Swapping residues in an antibody against a plant transcription repressor

The target is a transcription repressor from Liliopsida, possibly just one domain of it: MEEAKPETGIEESITMSISSEDPYQDFRASMEEMVVAHELREWHSLQELLHCYLRLNERKNHKVIMLAFVDLLMQLMEMEKEV

The starting antibody Fv, with residues marked VH or VL and numbered sequentially along each chain, is: VH: QVQLVQSGAEVKKPGSSVKVSCKASGGILSGAPVGWVRQAPGQGLEWVGSVDPSNGKTNYARKFQGRVTITADKSSNIAYMELTSLRFEDTAVYYCARDLLIGDFGSGDHPSAVILVWGQGTTVTVSS VL: QSALTQPPSASGSPGQSVTISCTGTYNDIGYDYYVSWYQQHAGKVPKLMIFEDERRPSGVPDRFSGSKSGNTASLTVSGLQAEDEADYYCSSYDSSESYLVFGGGTKLTVL

Predicted starting complex, target first:
Amino acid sequence: MEEAKPETGIEESITMSISSEDPYQDFRASMEEMVVAHELREWHSLQELLHCYLRLNERKNHKVIMLAFVDLLMQLMEMEKEV
Amino acid sequence: QVQLVQSGAEVKKPGSSVKVSCKASGGILSGAPVGWVRQAPGQGLEWVGSVDPSNGKTNYARKFQGRVTITADKSSNIAYMELTSLRFEDTAVYYCARDLLIGDFGSGDHPSAVILVWGQGTTVTVSS
Amino acid sequence: QSALTQPPSASGSPGQSVTISCTGTYNDIGYDYYVSWYQQHAGKVPKLMIFEDERRPSGVPDRFSGSKSGNTASLTVSGLQAEDEADYYCSSYDSSESYLVFGGGTKLTVL
């Protein structure tokens, strides 16, 4: 019941597979895809993205999700400097 | 371009007040919490406090409770830090910063308190 | 008095490695809260070098590395270069303060 999502396929793309060999890379790539697909450019929308990942994934993955998110923020900030 | 631009240097007398502004120049961190850190001449970094622009919630270091007020105007993207009852030891450079306290959404998680962006600093000199 | 203890100075010759320590208490580093490290050149604003104990932001050379054990975090600068001469500060969340605390800073001199 909690699995309902507003956009088709979004929850599936942000939920890590049990068989993941590299959880950091899976979350990192998923987050980058979401940022591009939804043109996320503001803090509030990025913060909501993080909350979705934390809500929809098991606690054992929350540390790696936080790491991937902070790395994503750093990358996005660096890209802004070059524009 | 992500930048935090602060108001200019201030010279103040003991017992007076100072209000420093910090404007975000846009970018991806517009709307993120704003923290304030100070550095007295030849000294280290010291946390002052923060504000979340979305709800106005503040967090002040114990040392500054009762003397500091930190606010944000989200329509202008300007945050302010006001320090009252100034003393000689309040002479310092005051930095605003994008403070990301990415909190624990359940027990066992660790806050990722990190400062990603610093303003250029505002020198406040308290002198007779 | 800073909540986290750092040596006031450190030095090394070009090409060598230098390690800067940062010691806290069970309320901060000892509770395994994340440690960040900031570099500050004279007259400049601080810059984030390490976060979450060992992670480097994009654009920070991999010769900067962080580690943590017990109450102590360490920043290691390998392949020391002249531009590494700066002040270095550690920081951590501290539960007794309810926010960020900093070390007293270490002045790194390149000989």

Every structure and outcome here comes from computer prediction, with no assay behind it.

The first trial takes the starting design as the reference and makes VH I28L/I102F/S107D. Ile28 packs against the target's Arg41, Leu46, Leu76, Met77 and Glu80, Ile102 against Met66 and Phe69, and Ser107's backbone bonds to Arg59. Does the binder become less sticky? No, it is predicted to be about equally sticky, so the reference stays. Leu28 keeps much of the packing and its backbone hydrogen bonds to target Trp43 and Glu80, which may offset Phe102 and Asp107 contributing little.

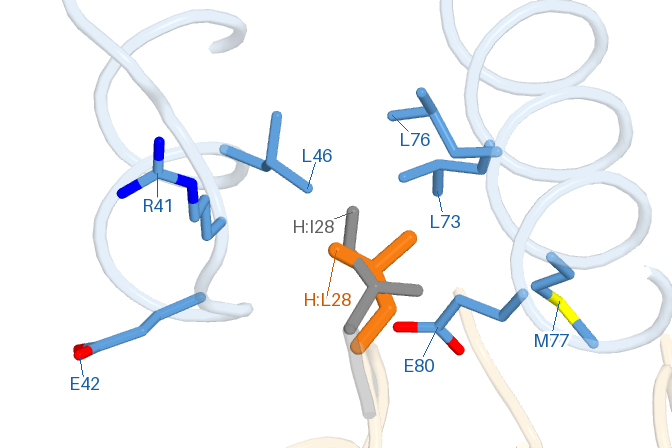
VH I28L near target Arg41, Leu46, Leu76, Met77 and Glu80, with the old side chain gray, the new one orange and the target blue. Dashes in these pictures mark polar contacts in a single prediction; only those that persist from model to model count as bonds in the text.

VH Gly31 only grazes target Trp43. Does G31D reduce affinity? No, predicted affinity seems steady. The aspartate hydrogen-bonds to the backbone of target Trp43 and His44, but sits beside the equally negative Glu42, so gain and cost may cancel.

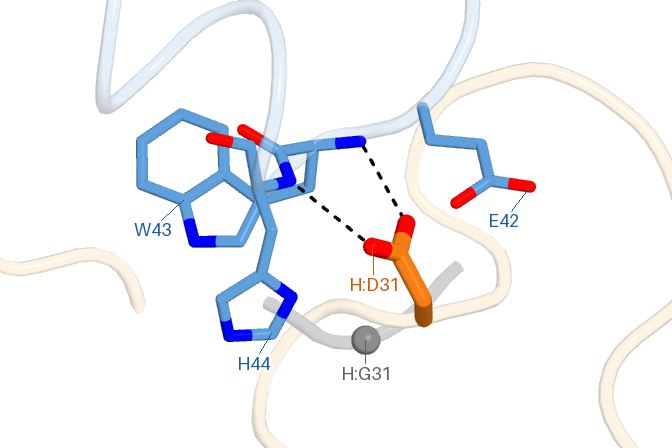
VH G31D with target Glu42, Trp43 and His44.

VH Gly27 lies at the edge of target Glu80. What does G27N do to affinity? Nothing meaningful, the prediction says. Asn27 meets target Glu42 and bonds to Glu80 through its backbone, but the pose shifts, apparently trading some contacts for others.

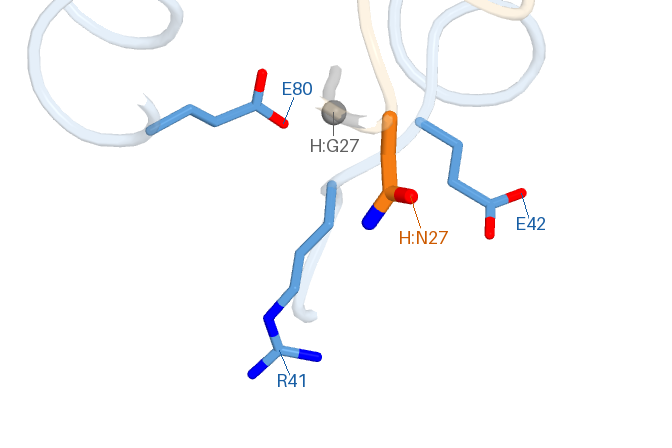
VH G27N with target Arg41, Glu42 and Glu80.

VH Ile28 nestles among target Leu46, Leu76 and Met77, while VH Leu116 rests on Met74 and Met77. What is the net effect of I28H/L116W? A large predicted loss in binding, and the swaps are dropped. The complex cannot be modelled reliably. A polar ring in a greasy site or an oversized tryptophan could each be responsible.

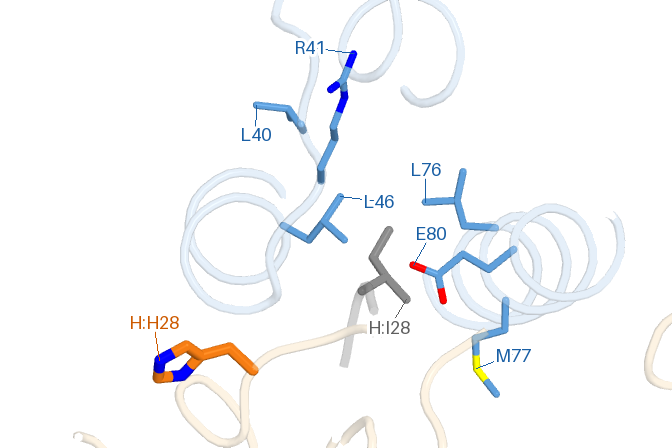
VH I28H, overlaid on the reference pose, near target Leu46, Leu76, Met77 and Glu80.

Now take VH S30R with VL E54D. Ser30 brushes target Trp43, and Glu54 has no lasting partner. Is this binder less sticky? No, it is predicted to be stickier, and it becomes the reference. In a shifted pose, Asp54 forms a salt bridge with target Lys63, and VL Phe51 gains Met66 and Leu67 while leaving Met74. Arg30 makes no stable contact, so the VL change offers the likelier explanation, though neither swap is tested alone.

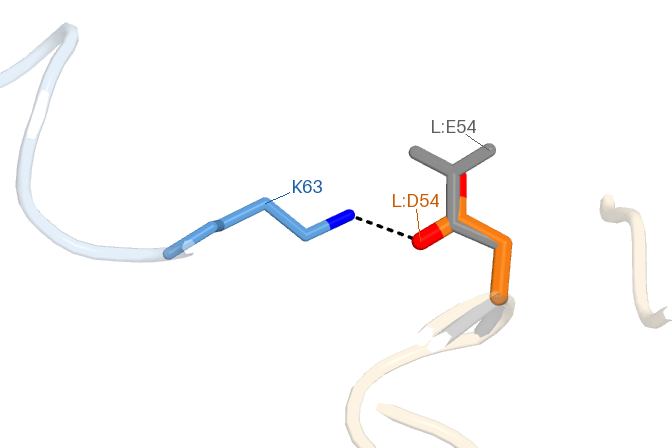
VL E54D with target Lys63, the old binder overlaid on the new pose.

VH Leu100 packs against target Trp43, the backbone of VH Gly108 bonds to Arg59, and VL Arg56 skims Leu67. Does VH L100R/G108L with VL R56L reduce affinity? Yes, predicted affinity falls sharply, and the reference stays. No dependable pose emerges. Putting a charge in place of leucine's hydrophobic contact is one suspect among the three swaps.

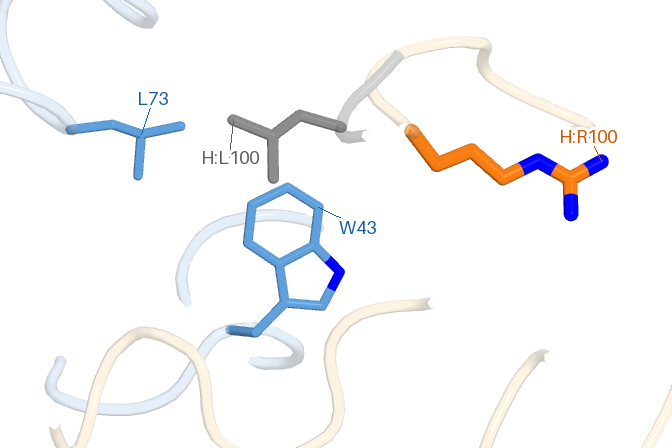
VH L100R near target Trp43 and Leu73.

VH Gly27 is just within reach of target Arg41 and Glu80, and VL Tyr34 of Lys63. What does VH G27V with VL Y34L do? Predicted affinity holds steady. Val27 leans on Arg41 and bonds to Glu80 through its backbone, while Leu34 finds no partner. Both positions seem peripheral.

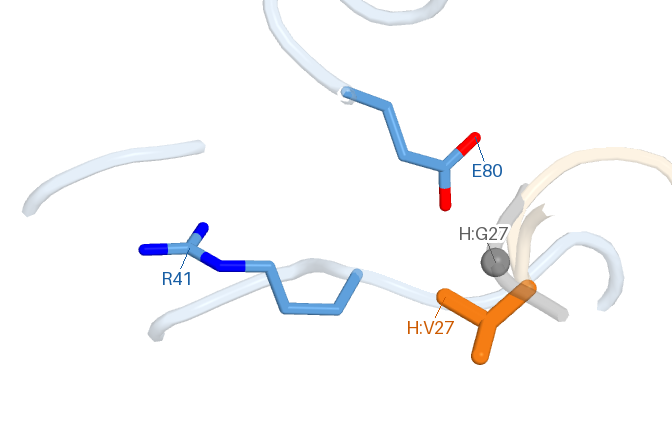
VH G27V with target Arg41 and Glu80.

The next trial pairs VH G27R, at that same rim, with VL F51K, where a framework phenylalanine covers target Met66, Leu67 and Val70. What is the net effect? A predicted loss in binding, so neither is kept. Lys51 makes a salt bridge with target Asp71 but gives up Met66 and Leu67. Arg27 approaches the positive Arg41, and VH Ile28 loses its backbone bond to Trp43. The new ion pair apparently cannot pay for all this.

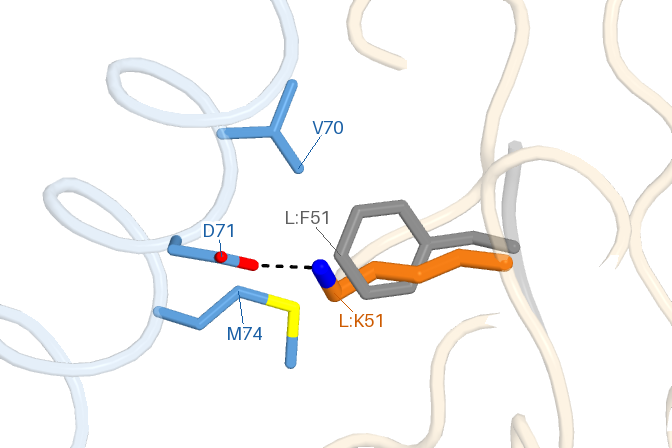
VL F51K with target Val70, Asp71 and Met74, the old binder overlaid on the new pose.

Consider VH G26H/L100G/L101M. Gly26 hardly reaches target Glu80, Leu100 sits on Trp43, and Leu101 has no regular contact. Does the binder become less sticky? Yes, much less in the prediction, and it is set aside. Its placement is too uncertain to read contacts from, but glycine removes the side chain that met Trp43 and may loosen the loop.

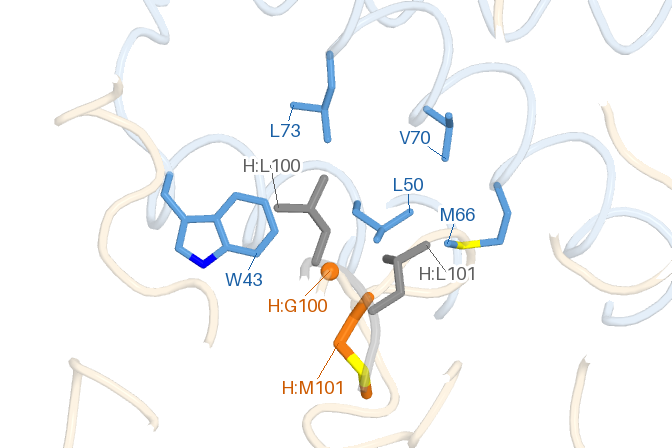
VH L100G/L101M, overlaid on the reference pose, near target Trp43, Leu50, Met66, Val70 and Leu73.

VL Arg55 lies against target Lys63 and Leu67. Does R55L reduce affinity? No, predicted affinity rises greatly, and this becomes the reference. Leu55 packs against the same two residues without bringing a positive charge next to Lys63. This single swap earns the credit, probably by removing repulsion while suiting Leu67 and the hydrocarbon stem of the lysine.

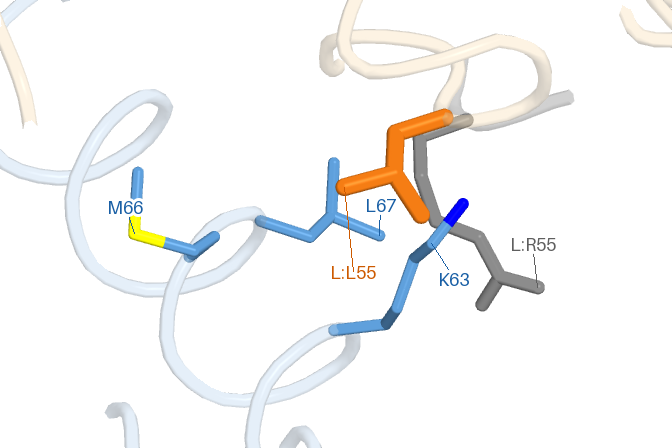
VL R55L with target Lys63, Met66 and Leu67.

VH Gly26 borders target Glu80, VH Ile28 packs on Leu76 and Glu80, and VH Phe105 touches His51. What does G26R/I28Y/F105W do to affinity? Little, by the prediction, so the reference stands. Tyr28 spreads onto target Leu40, Arg41 and Leu46 and keeps both backbone bonds, while Arg26 and Trp105 engage nothing consistently. Position 28 seems to have room for a large ring.

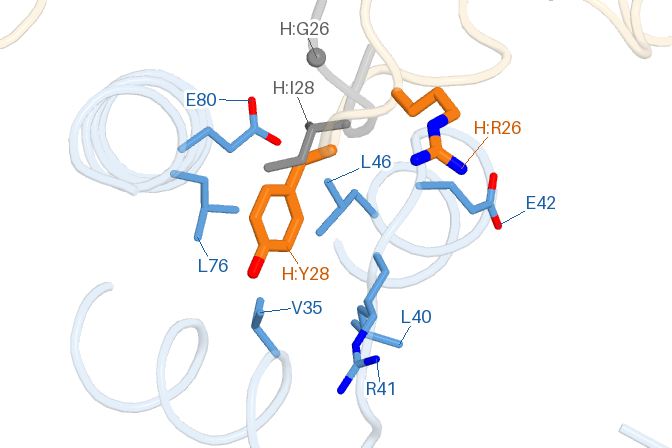
VH I28Y/G26R near target Leu40, Arg41, Leu46, Leu76 and Glu80.

In VH CDR-H3, Asp104 grazes target His62, Phe105 meets His51, and Gly106 is free. What is the net effect of D104V/F105Y/G106E? None to speak of in predicted binding. Val104 picks up target Leu54, and the other two make no lasting contact, suggesting that this stretch carries little of the interface.

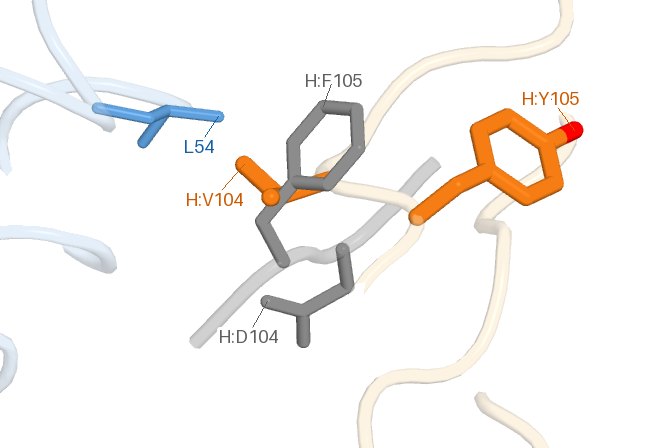
VH D104V/F105Y with target Leu54, the old binder overlaid on the new pose.

VH Gly103 makes only glancing contact with target Leu54. Does G103A make the binder less sticky? No, it is modelled as about equally sticky. Ala103 has no firm partner. VH Leu116 loses its packing on target Leu73, Met74 and Met77, and the contacts do not explain why that costs so little.

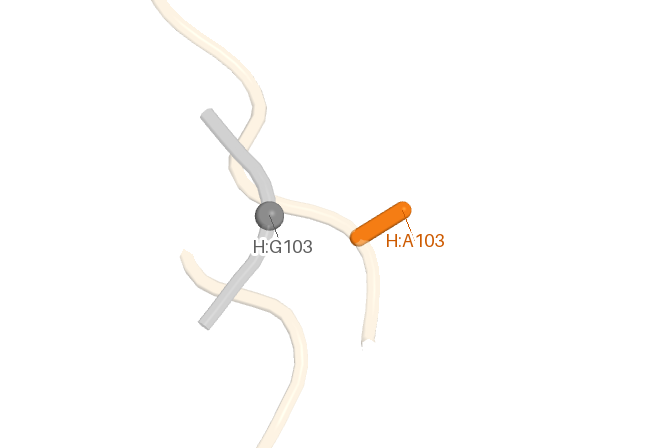
VH G103A, with no target residue near enough to be drawn.

VH Phe105 rests on target His51, and VL Leu55 on Lys63 and Leu67. Does VH F105V with VL L55W reduce affinity? Yes, predicted affinity decreases, and the reference stays. Val105 loses touch, and Trp55 keeps only Leu67. Since other variants lose the contact at 105 without harm, the bulky tryptophan is the likelier cause.

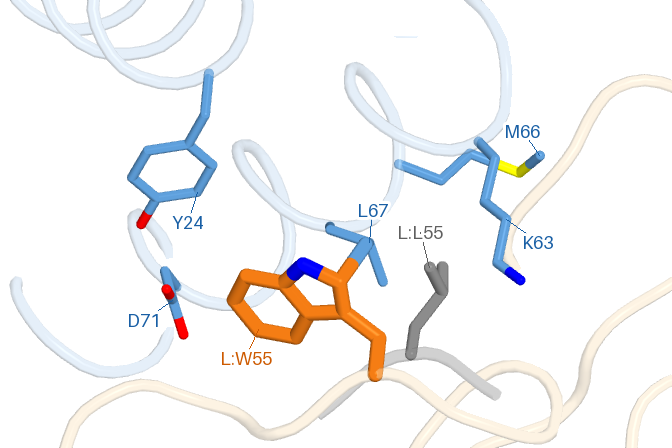
VL L55W near target Lys63, Met66, Leu67 and Asp71.

VH Gly31 skims target Trp43, VH Gly108 skims Arg59, and VL Asp54 pairs with Lys63. What does VH G31K/G108R with VL D54E do? Computed affinity hardly moves. Lys31 stays marginal, and Arg108 packs on target Leu54, His62 and Met66, while VH Leu116 loses some contact. Glu54 keeps the salt bridge, so either acid seems able to serve in this setting.

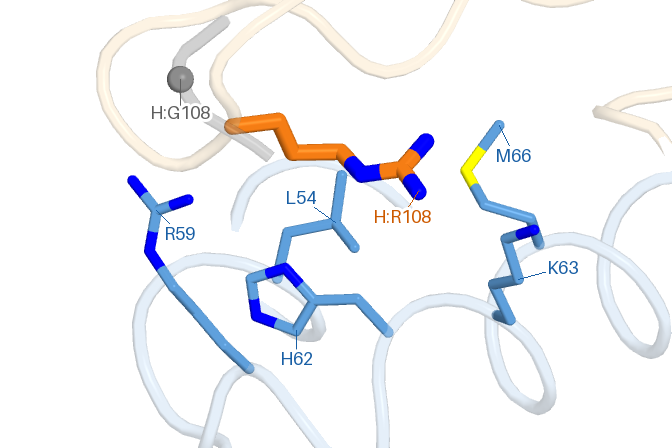
VH G108R near target Leu54, Arg59, His62 and Met66, the old binder overlaid on the new pose.

Now try VH G31N/L116F with VL L55P. Gly31 is at the fringe of target Trp43, Leu116 spans Val70, Leu73, Met74 and Met77, and Leu55 meets Lys63 and Leu67. What is the net effect? A predicted loss in binding, so the swaps are discarded. Asn31 remains marginal, and Phe116 holds only Leu73 and Met77. Pro55 keeps both partners but may strain its loop, so the blame could be shared.

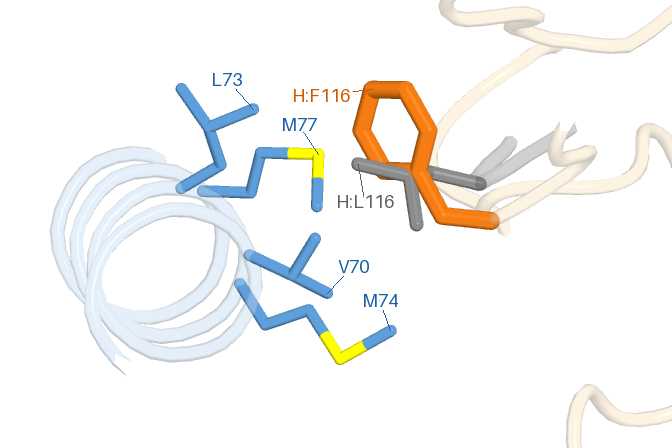
VH L116F with target Val70, Leu73, Met74 and Met77.

Next comes VH I102L/G103A with VL L100F. Ile102 packs on target Leu50 and Met66, Gly103 brushes Leu54, and VL Leu100 has no stable target contact. Is the binder less sticky? No, it is predicted to be stickier, and it becomes the reference. Leu102 adds target Phe69 and a backbone bond to His51, and VH Arg30 now bonds to the backbone of Arg41. G103A alone changed little and Phe100 stays off the target, so leucine's fit is the natural guess, though it is not isolated.

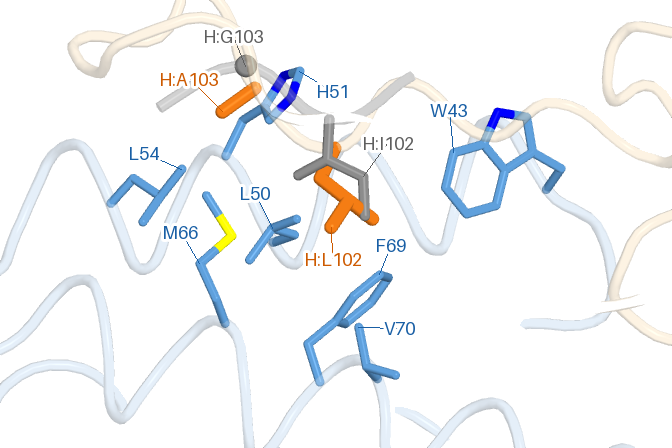
VH I102L/G103A near target Leu50, His51, Leu54, Met66 and Phe69.

VH Ile28 sits among target Leu46, Leu76, Met77 and Glu80, VH Leu100 on Trp43, and VH Leu116 on Val70, Leu73 and Met77. Does I28E/L100E/L116V reduce affinity? Yes, predicted affinity drops steeply, and the reference stays. Glu28 loses both backbone bonds and faces the negative Glu80, Glu100 sets a charge against Trp43, and Val116 reaches only Met74. Three hydrophobic contacts are probably weakened at once.

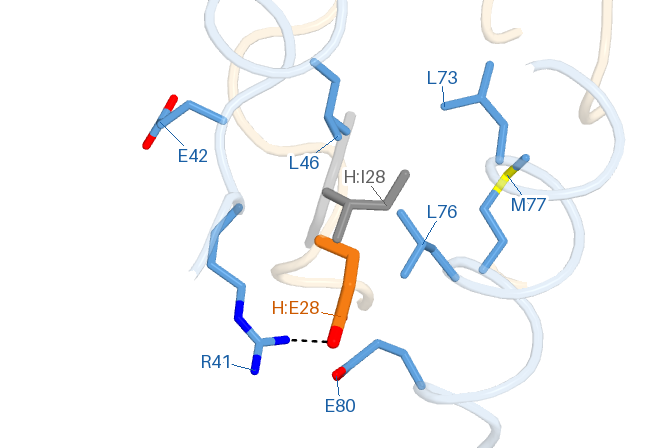
VH I28E near target Arg41, Leu46, Leu76, Met77 and Glu80.

The best design carries VH S30R/I102L/G103A and VL E54D/R55L/L100F, and is predicted to bind far better than the start: VH: QVQLVQSGAEVKKPGSSVKVSCKASGGILRGAPVGWVRQAPGQGLEWVGSVDPSNGKTNYARKFQGRVTITADKSSNIAYMELTSLRFEDTAVYYCARDLLLADFGSGDHPSAVILVWGQGTTVTVSS VL: QSALTQPPSASGSPGQSVTISCTGTYNDIGYDYYVSWYQQHAGKVPKLMIFEDDLRPSGVPDRFSGSKSGNTASLTVSGLQAEDEADYYCSSYDSSESYFVFGGGTKLTVL

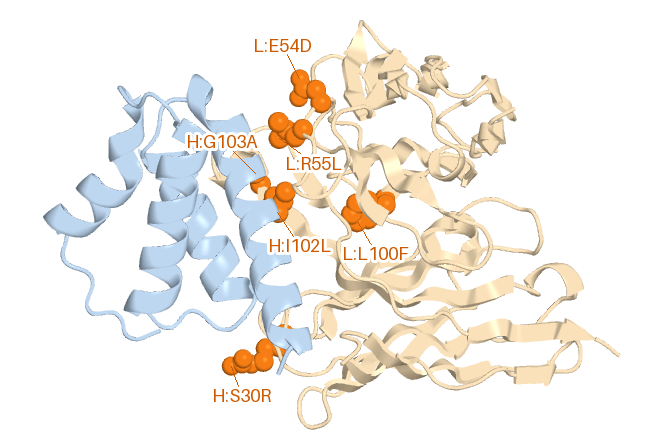
The final complex, with the target pale blue, the binder pale orange and the changed side chains as orange spheres.

So what does this target want? The predictions favor hydrophobic side chains along its helices: isoleucine at VH 28 against Leu46, Leu76 and Met77, with backbone bonds to Trp43 and Glu80, and leucines at VH 100 against Trp43, VH 102 against Leu50, Met66 and Phe69, and VH 116 against Val70, Leu73 and Met77. They also favor phenylalanine at VL 51 over Met66, Leu67 and Val70. Beside target Lys63, they prefer an acid at VL 54 and, most clearly, leucine at VL 55.

They disfavor a positive charge at VL 55 and, on the evidence of combined swaps, tryptophan or proline there, charges at VH 28, VH 100 or VL 51, and resizing VH Leu116. Extra contacts around the rim, at VH 27, 31 and 104 to 108, bring little predicted benefit.